# Nanobody design against the cysteine rich repeat protein of Thiohalophilus thiocyanatoxydans

Target sequence: MLYLVLAGLSGPVFAEEQLSREQYVAQSHDDLLAPCRSEAFVSCLETTEAQCIQQVNRLVETCSEALPANLTAENFNDSAVGYAGCVFDGLQAAFDKSTEEIGQCENEAGMR

Starting nanobody, numbered sequentially along the chain: EVQLVESGGGLVQAGGSLRLSCVASGITGDFSFMAWYRQPPGNERDWVATIFPDTTFYADSVKGRFTVSRDNAKNTLYLQMNSLEPEDTATYYCWDILRQIWGQGTLVTVSS

This is the structural model for those sequences.
């Protein structure tokens, strides 16, 4: 009886997959920078590669503060989508583009 | 234009296996943050599995039966589905988390 209780306490939840906020930010960083290396995207935003990268790096720092300390099966979708959306909304604001204009820039760059 | 195309769906008997594929085209950059969703007939879309560069997550209902994997050289995401049950019947979609793009879906029917 007692060992069954201990076995239940050490059950399958101990192997739950997790990814720290820091790991997720690091792993996604190059993917978020990739549009800045597209001449089509940068020209559409009316900026330079260097300025685009500077803004993404600033936005990564700001937007990552809203991520949970660990991404789990329960929160990863909302967290990951919200973070990416925060970065691209920030680019829209930083370069003074409407929702329609930023969508056109993404389309021209092959992102959408 | 980025497009995601699922394939590999079909009719299978309970206890059987299928492997789904999701091929991405028109990509600028990597598609390292991908997920599988499914929509059972007459129901809303449910999360199935997610793959990050170094981490995978699974819904409880599919753990131990489904395996997500990626072939970066082919820009292809896979879902290996084993021990299929009638409740696995659904249209399966791949989802690019960072680009927020859905595929068109592939139907899986599991007969009892």
């Amino acid at each position: 009886m007692l060992y069954l209780v201990l076995a239940g306490l050490s059950g399958p939840v101990f192997a739950e997959e997790q990814l720290s906020r820091e790991q997720y930010v690091a792993q996604s960083h190059d993917d978020l920078l990739a549009p800045c290396r597209s001449e089509a995207f940068v020209s559409c935003l009316e900026t330079t590669e260097a300025q685009c990268i500077q803004q993404v790096n600033r936005l990564v720092e700001t937007c990552s503060e809203a991520l949970p300390a660990n991404l789990t099966a329960e929160n990863f979708n909302d967290s990951a989508v919200g973070y990416a959306g925060c970065v691209f909304d920030g680019l829209q604001a930083a370069f003074d583009k409407s929702t329609e204009e930023i969508g056109q820039c993404e389309n021209e760059a092959g992102m959408r | 234009e980025v497009q995601l195309v699922e394939s590999g769906g079909g009719l299978v008997q309970a206890g059987g296996s299928l492997r789904l594929s999701c091929v991405a085209s028109g990509i600028t950059g990597d598609f390292s943050f991908m997920a599988w969703y499914r929509q059972p007939p007459g129901n809303e879309r449910d999360w199935v599995a997610t793959i990050f560069p170094d981490t995978t997550f699974y819904a409880d209902s599919v753990k131990g039966r489904f395996t997500v994997s990626r072939d970066n050289a082919k820009n292809t995401l896979y879902l290996q589905m084993n021990s299929l049950e009638p409740e696995d019947t659904a249209t399966y979609y791949c989802w690019d988390i960072l680009r927020q793009i859905w595929g068109q879906g592939t139907l899986v029917t599991v007969s009892s």

All structures and binding outcomes below were predicted by computation, and none was measured.

## Trial 1

The nanobody's threonine 50 was mutated to asparagine and phenylalanine 57 to leucine, both in CDR2. Both had contacted target Phe76, and Phe57 also lay against target Glu17, Gln18, Thr72 and Ala73.

Predicted binding was weaker, and the variant could not be placed reliably. Leucine may have covered too little of the surface that the ring had occupied, although Asn50 could also have contributed.

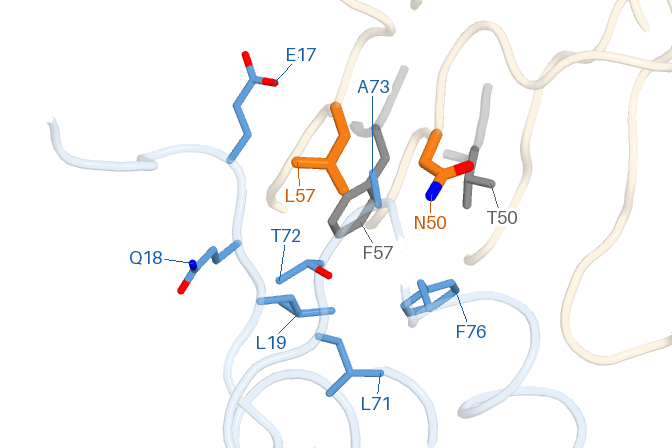
Phenylalanine 57 to leucine and threonine 50 to asparagine near target Glu17, Ala73 and Phe76, with old side chains gray, new ones orange and target residues blue. These views use one predicted model apiece and draw its polar contacts as dashes; only those that persist from model to model count as bonds in the text.

## Trial 2

Serine 32 in CDR1, which grazed target Asp31, was changed to lysine, together with threonine 50 to glutamate beside target Phe76.

The modelled interface deteriorated sharply, leaving no dependable binding geometry. Burying a carboxylate against an aromatic ring is costly, which made Glu50 the likelier cause.

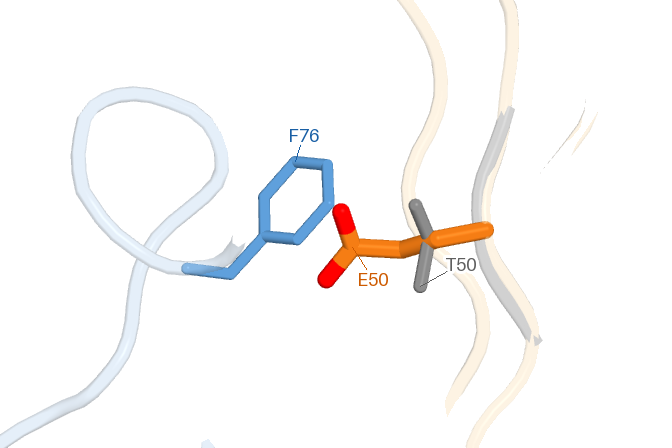
Threonine 50 to glutamate beside target Phe76, overlaid on the parent's pose.

## Trial 3

The mutations were aspartate 30 to glutamate in CDR1 and threonine 50 to proline. The nanobody's Asp30 had sat near the like-charged target Asp31, and Thr50 against target Phe76.

The score was essentially unchanged, and the parent sequence was kept. Glu30 touched target Asp31 but was still negative, while Pro50 preserved the Phe76 contact, suggesting room for a compact, uncharged residue there.

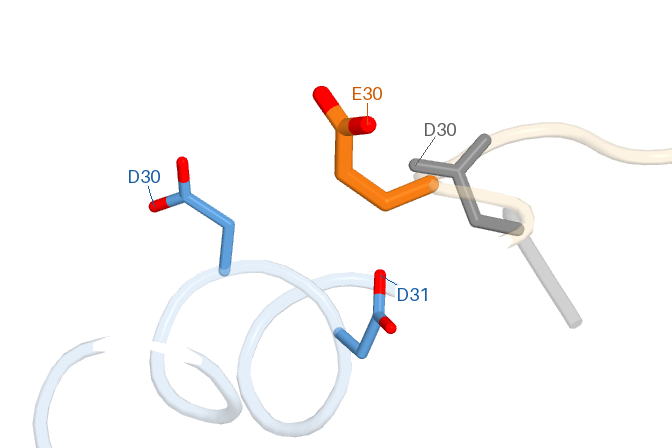
The nanobody's aspartate 30 to glutamate near target Asp30 and Asp31.

## Trial 4

Serine 32 to lysine was paired with phenylalanine 52 to isoleucine in CDR2. Ser32 had only brushed target Asp31, whereas Phe52 rested on target Leu19 and Tyr24.

The pair was predicted to boost binding and became the parent sequence. Lys32 formed a salt bridge with the helical Asp31, and Ile52 met target Phe76. Charge complementarity plausibly helped, but the two effects were not separated.

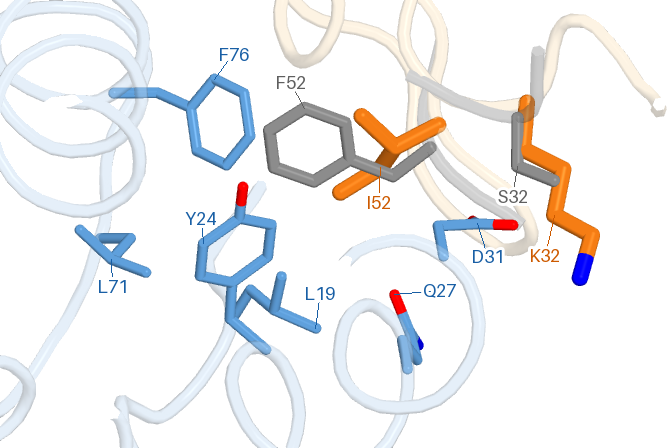
Phenylalanine 52 to isoleucine and serine 32 to lysine among target Leu19, Tyr24, Asp31 and Phe76.

## Trial 5

Lysine 32, the partner of target Asp31, was mutated to arginine. Aspartate 54 in CDR2, hydrogen-bonded to target Gln27, was mutated to phenylalanine.

This variant was far inferior by the score, and its placement was uncertain. Arginine kept the positive charge, so suspicion fell more on the bulky, nonpolar ring at position 54.

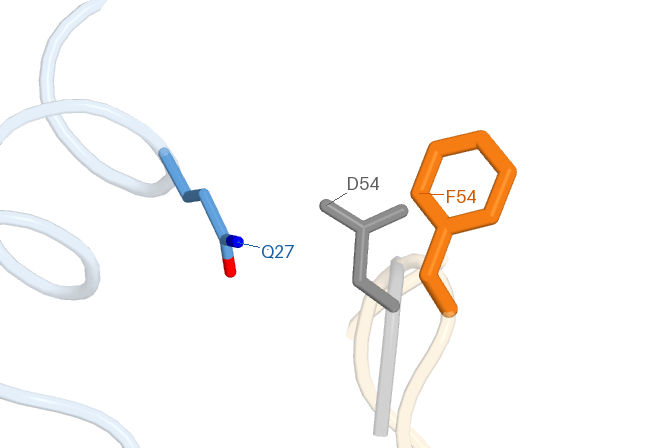
Aspartate 54 to phenylalanine near target Gln27, superimposed on the parent's pose.

## Trial 6

This trial combined glycine 29 to tyrosine in CDR1 with isoleucine 97 to valine in CDR3. Gly29 had no persistent target contact, while Ile97 lay against target Phe76 and Ala80.

The modelled interface improved, and both mutations were carried forward. Tyr29 made no stable contact, and Val97 only skimmed target Phe76, Asn77, Ala80 and Val81. Elsewhere, Lys32 gained a hydrogen bond to the target's Gln27 backbone, Phe33 reached target Phe76, and Gln100 reached target Val81. The benefit may therefore have come indirectly, from reseating the loops.

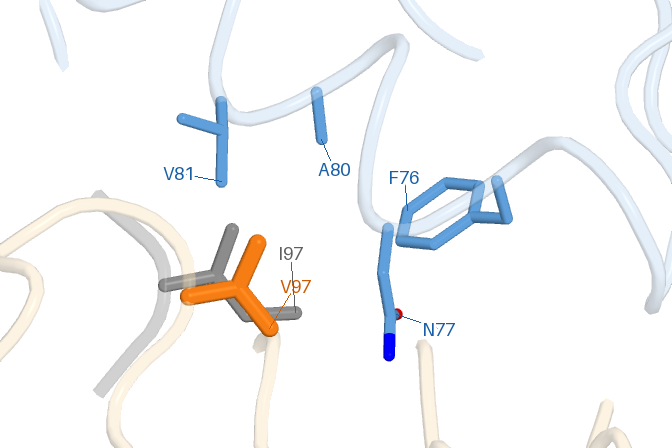
Isoleucine 97 to valine facing target Phe76, Asn77, Ala80 and Val81.

## Trial 7

Aspartate 30 was changed to histidine, isoleucine 52 to glutamine, threonine 55 to lysine and glutamine 100 to isoleucine. On the target, Asp30 had grazed Asp31, Ile52 had contacted Leu19 and Phe76, Thr55 had hydrogen-bonded to the Glu16 backbone, and Gln100 had touched Val81.

The set was expected to reduce affinity greatly and gave no credible complex. A polar Gln52 between hydrophobic residues was one possible cause among several.

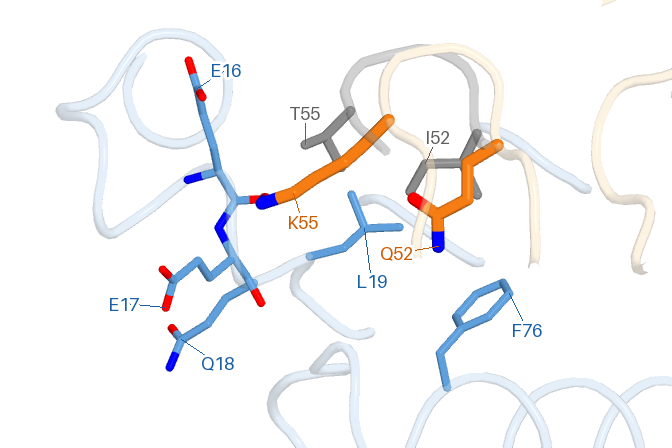
Isoleucine 52 to glutamine and threonine 55 to lysine near target Glu16, Leu19 and Phe76.

## Trial 8

Threonine 50 to valine accompanied phenylalanine 57 to leucine. In the parent sequence, Thr50 touched target Phe76 and hydrogen-bonded to Asn77, while Phe57 covered target Glu17, Thr72, Ala73 and Phe76.

Predicted binding was much weaker, with no well-defined orientation. Valine lacks threonine's hydroxyl, but so did the proline tolerated earlier. Leu57, shared with trial 1, was thus the more consistent explanation.

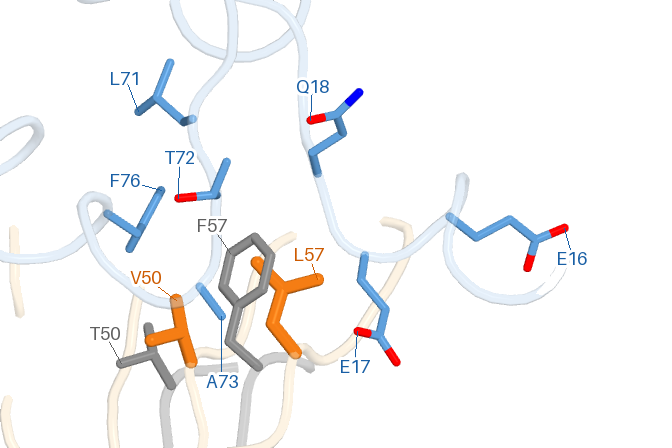
Phenylalanine 57 to leucine and threonine 50 to valine near target Glu17, Thr72, Ala73 and Phe76.

## Trial 9

Proline 53 in CDR2, which rested on target Gln27, was mutated to histidine. Valine 97, loosely touching target Phe76, Asn77, Ala80 and Val81, was mutated to leucine.

The modelled interface deteriorated substantially. His53 hydrogen-bonded to the Gln27 backbone, Leu97 contacted Phe76, and Phe33 met target Asp31. However, Lys32 and Asp54 lost their hydrogen bonds to Gln27, and Phe33 left Phe76. In this setting, the losses apparently outweighed the gains.

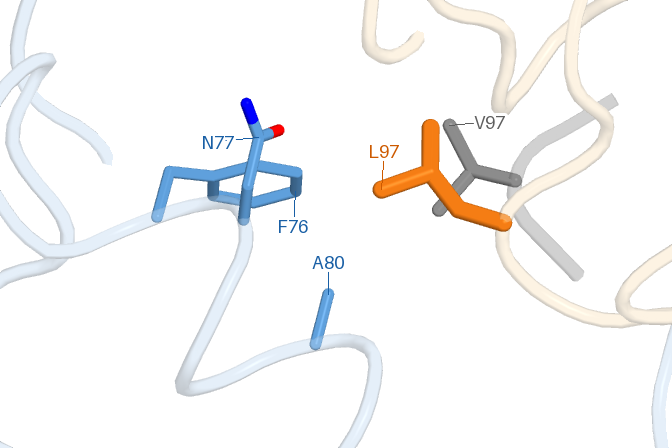
Valine 97 to leucine beside target Phe76, Asn77 and Ala80.

## Trial 10

The mutations were phenylalanine 33 to lysine in CDR1, isoleucine 52 to leucine, proline 53 to threonine and phenylalanine 57 to tyrosine. Phe33 had spanned target Tyr24, Gln27, Ser28 and Phe76. Ile52 had touched target Leu19 and Phe76, Pro53 target Gln27, and Phe57 the surface from target Glu17 to Thr72, Ala73 and Phe76.

Together they were predicted to diminish binding severely, and no reliable arrangement emerged. Replacing the central ring at 33 with a charge was the most drastic change, though it was not isolated.

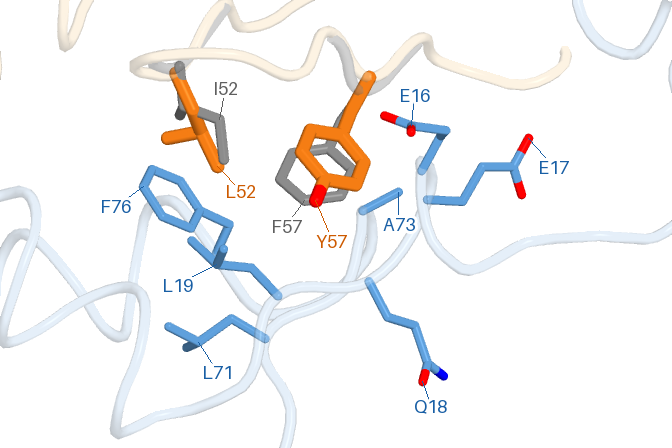
Phenylalanine 57 to tyrosine and isoleucine 52 to leucine near target Glu17, Leu19 and Phe76, overlaid on the parent's pose.

## Trial 11

Proline 53, adjacent to target Gln27, was changed to serine. The other mutation, tyrosine 58 to glutamine, affected a CDR2 residue without lasting target contacts.

The variant was markedly inferior by the score and could not be positioned with confidence. The contacts offered little explanation, although either mutation might have altered the shape of CDR2.

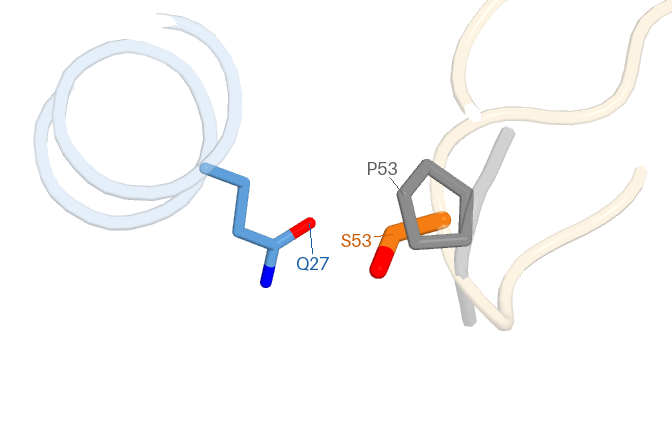
Proline 53 to serine next to target Gln27.

## Trial 12

Isoleucine 52 to phenylalanine was combined with aspartate 54 to glutamate. Ile52 had contacted target Leu19 and Phe76, and Asp54 had hydrogen-bonded to target Gln27.

Predicted binding fell steeply. Phe52 added target Tyr24 to its contacts, but Glu54 only brushed Gln27. Lys32 also lost its bond to the Gln27 backbone, Phe33 left Phe76, and Trp95 left target Asn77. The larger side chains may have displaced their neighbours without enough compensation.

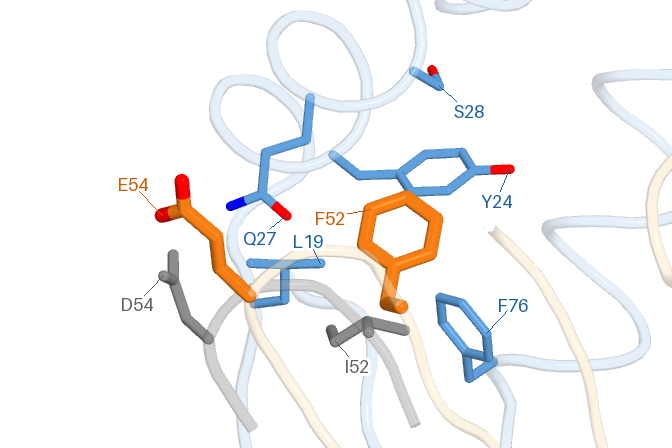
Isoleucine 52 to phenylalanine and aspartate 54 to glutamate near target Leu19, Tyr24, Gln27 and Phe76.

## Trial 13

Phenylalanine 33 was mutated to lysine and phenylalanine 57 to aspartate. Both rings had met target Phe76, with Phe33 extending to target Tyr24, Gln27 and Ser28, and Phe57 to target Glu17, Thr72 and Ala73.

A large reduction in affinity was expected, and the binding mode was unresolved. Charged residues probably could not replace this aromatic packing, and Asp57 may also have repelled Glu17.

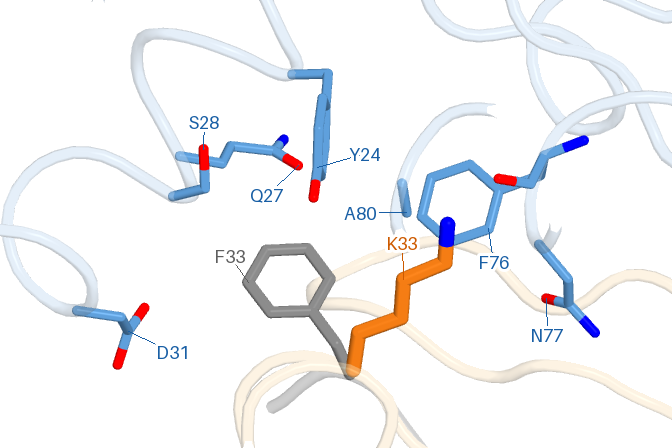
Phenylalanine 33 to lysine near target Tyr24, Gln27, Ser28 and Phe76, superimposed on the parent's pose.

## Trial 14

Isoleucine 52 to tryptophan was tested with glutamine 100 to tryptophan in CDR3. Ile52 had lain against target Leu19 and Phe76, and Gln100 against target Val81.

The modelled interface deteriorated badly, with no trustworthy placement. One or both indole rings may have been too large for the available space.

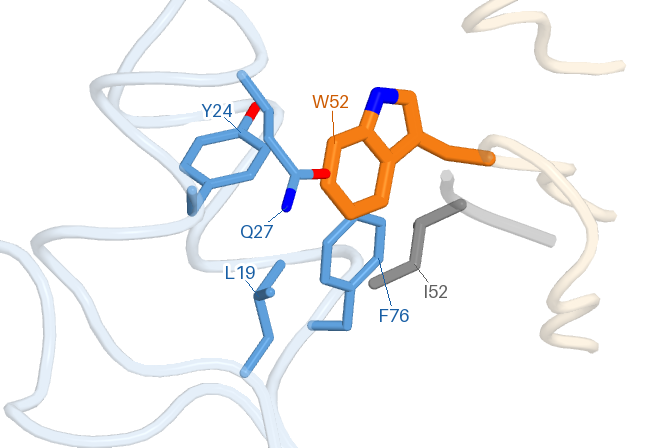
Isoleucine 52 to tryptophan among target Leu19, Tyr24, Gln27 and Phe76.

## Trial 15

Proline 53 to alanine and aspartate 54 to alanine altered neighbours that both engaged target Gln27, through packing and a hydrogen bond respectively.

Predicted binding was far weaker, and the complex was poorly defined. The two methyl side chains presumably left too little to engage Gln27 or support the turn of the loop.

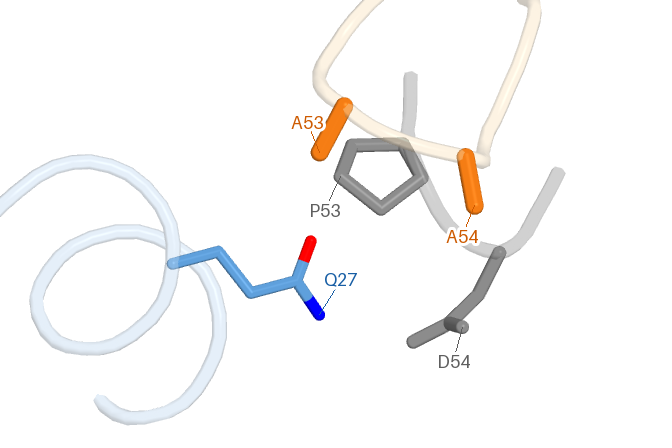
Proline 53 to alanine and aspartate 54 to alanine beside target Gln27.

## Trial 16

The mutations were phenylalanine 33 to tyrosine, isoleucine 52 to phenylalanine, proline 53 to histidine and valine 97 to leucine. On the target, Phe33 had contacted Tyr24, Gln27, Ser28 and Phe76, Ile52 had touched Leu19 and Phe76, and Pro53 had rested on Gln27. Val97 had skimmed Phe76, Asn77, Ala80 and Val81.

The combination was expected to enhance affinity greatly and became the parent sequence. Tyr33 and His53 both hydrogen-bonded to target Asp31, and His53 also bonded to the Gln27 backbone. Phe52 spread across target Leu19, Tyr24, Gln27, Ser28 and Phe76, Leu97 met Phe76 and Asn77, and Phe57 gained target Leu71. Lys32 and Asp54 lost their bonds to Gln27, and Trp95 left Asn77.

Phe52, His53 and Leu97 had all appeared in inferior variants, so their value apparently depended on context. One interpretation is that Tyr33 engaged Asp31 while Phe52 filled the surface vacated by Phe33, but no variant isolated these contributions.

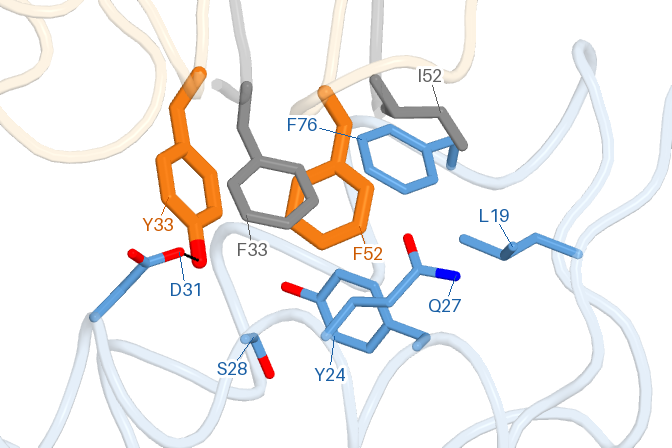
Isoleucine 52 to phenylalanine and phenylalanine 33 to tyrosine among target Leu19, Tyr24, Gln27, Ser28, Asp31 and Phe76.

## Best design and target preferences

The trial 16 design was the best overall, far superior to the start by the score and with a confidently modelled interface. It differed from the start at Tyr29, Lys32, Tyr33, His53 and Leu97, with position 52 restored to phenylalanine.

Final sequence: EVQLVESGGGLVQAGGSLRLSCVASGITYDFKYMAWYRQPPGNERDWVATIFHDTTFYADSVKGRFTVSRDNAKNTLYLQMNSLEPEDTATYYCWDLLRQIWGQGTLVTVSS

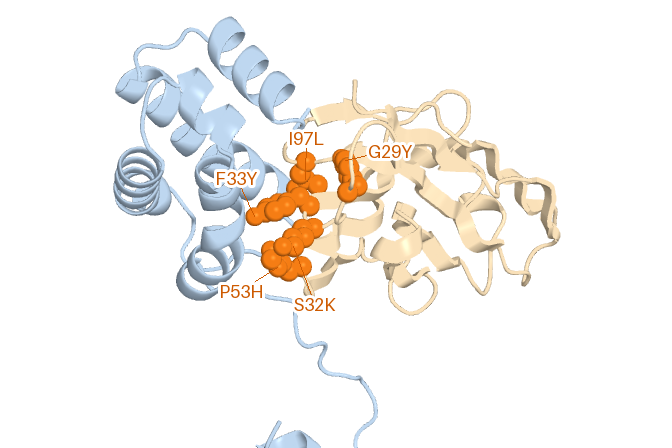
The final complex, with the target pale blue, the nanobody pale orange and side chains that differ from the start as orange spheres.

The predictions favored a positive charge and hydrogen-bond donors around target Asp31, supplied by nanobody Lys32, Tyr33 and His53. They also favored hydrophobic packing around target Phe76, with Phe52 reaching toward Leu19 and Tyr24, Phe57 covering the Leu71 to Ala73 loop, and Leu97 alongside. A compact, uncharged residue suited position 50, where threonine joined framework Tyr37 in hydrogen bonding to target Asn77.

The predictions disfavored variants that put charges at nanobody positions 33, 50 or 57, put leucine at 57, put glutamine or tryptophan at 52, or replaced Asp54. Because every trial combined mutations, these cautions remain inferences, and the favored residues at 33, 52, 53 and 97 are best treated as a set.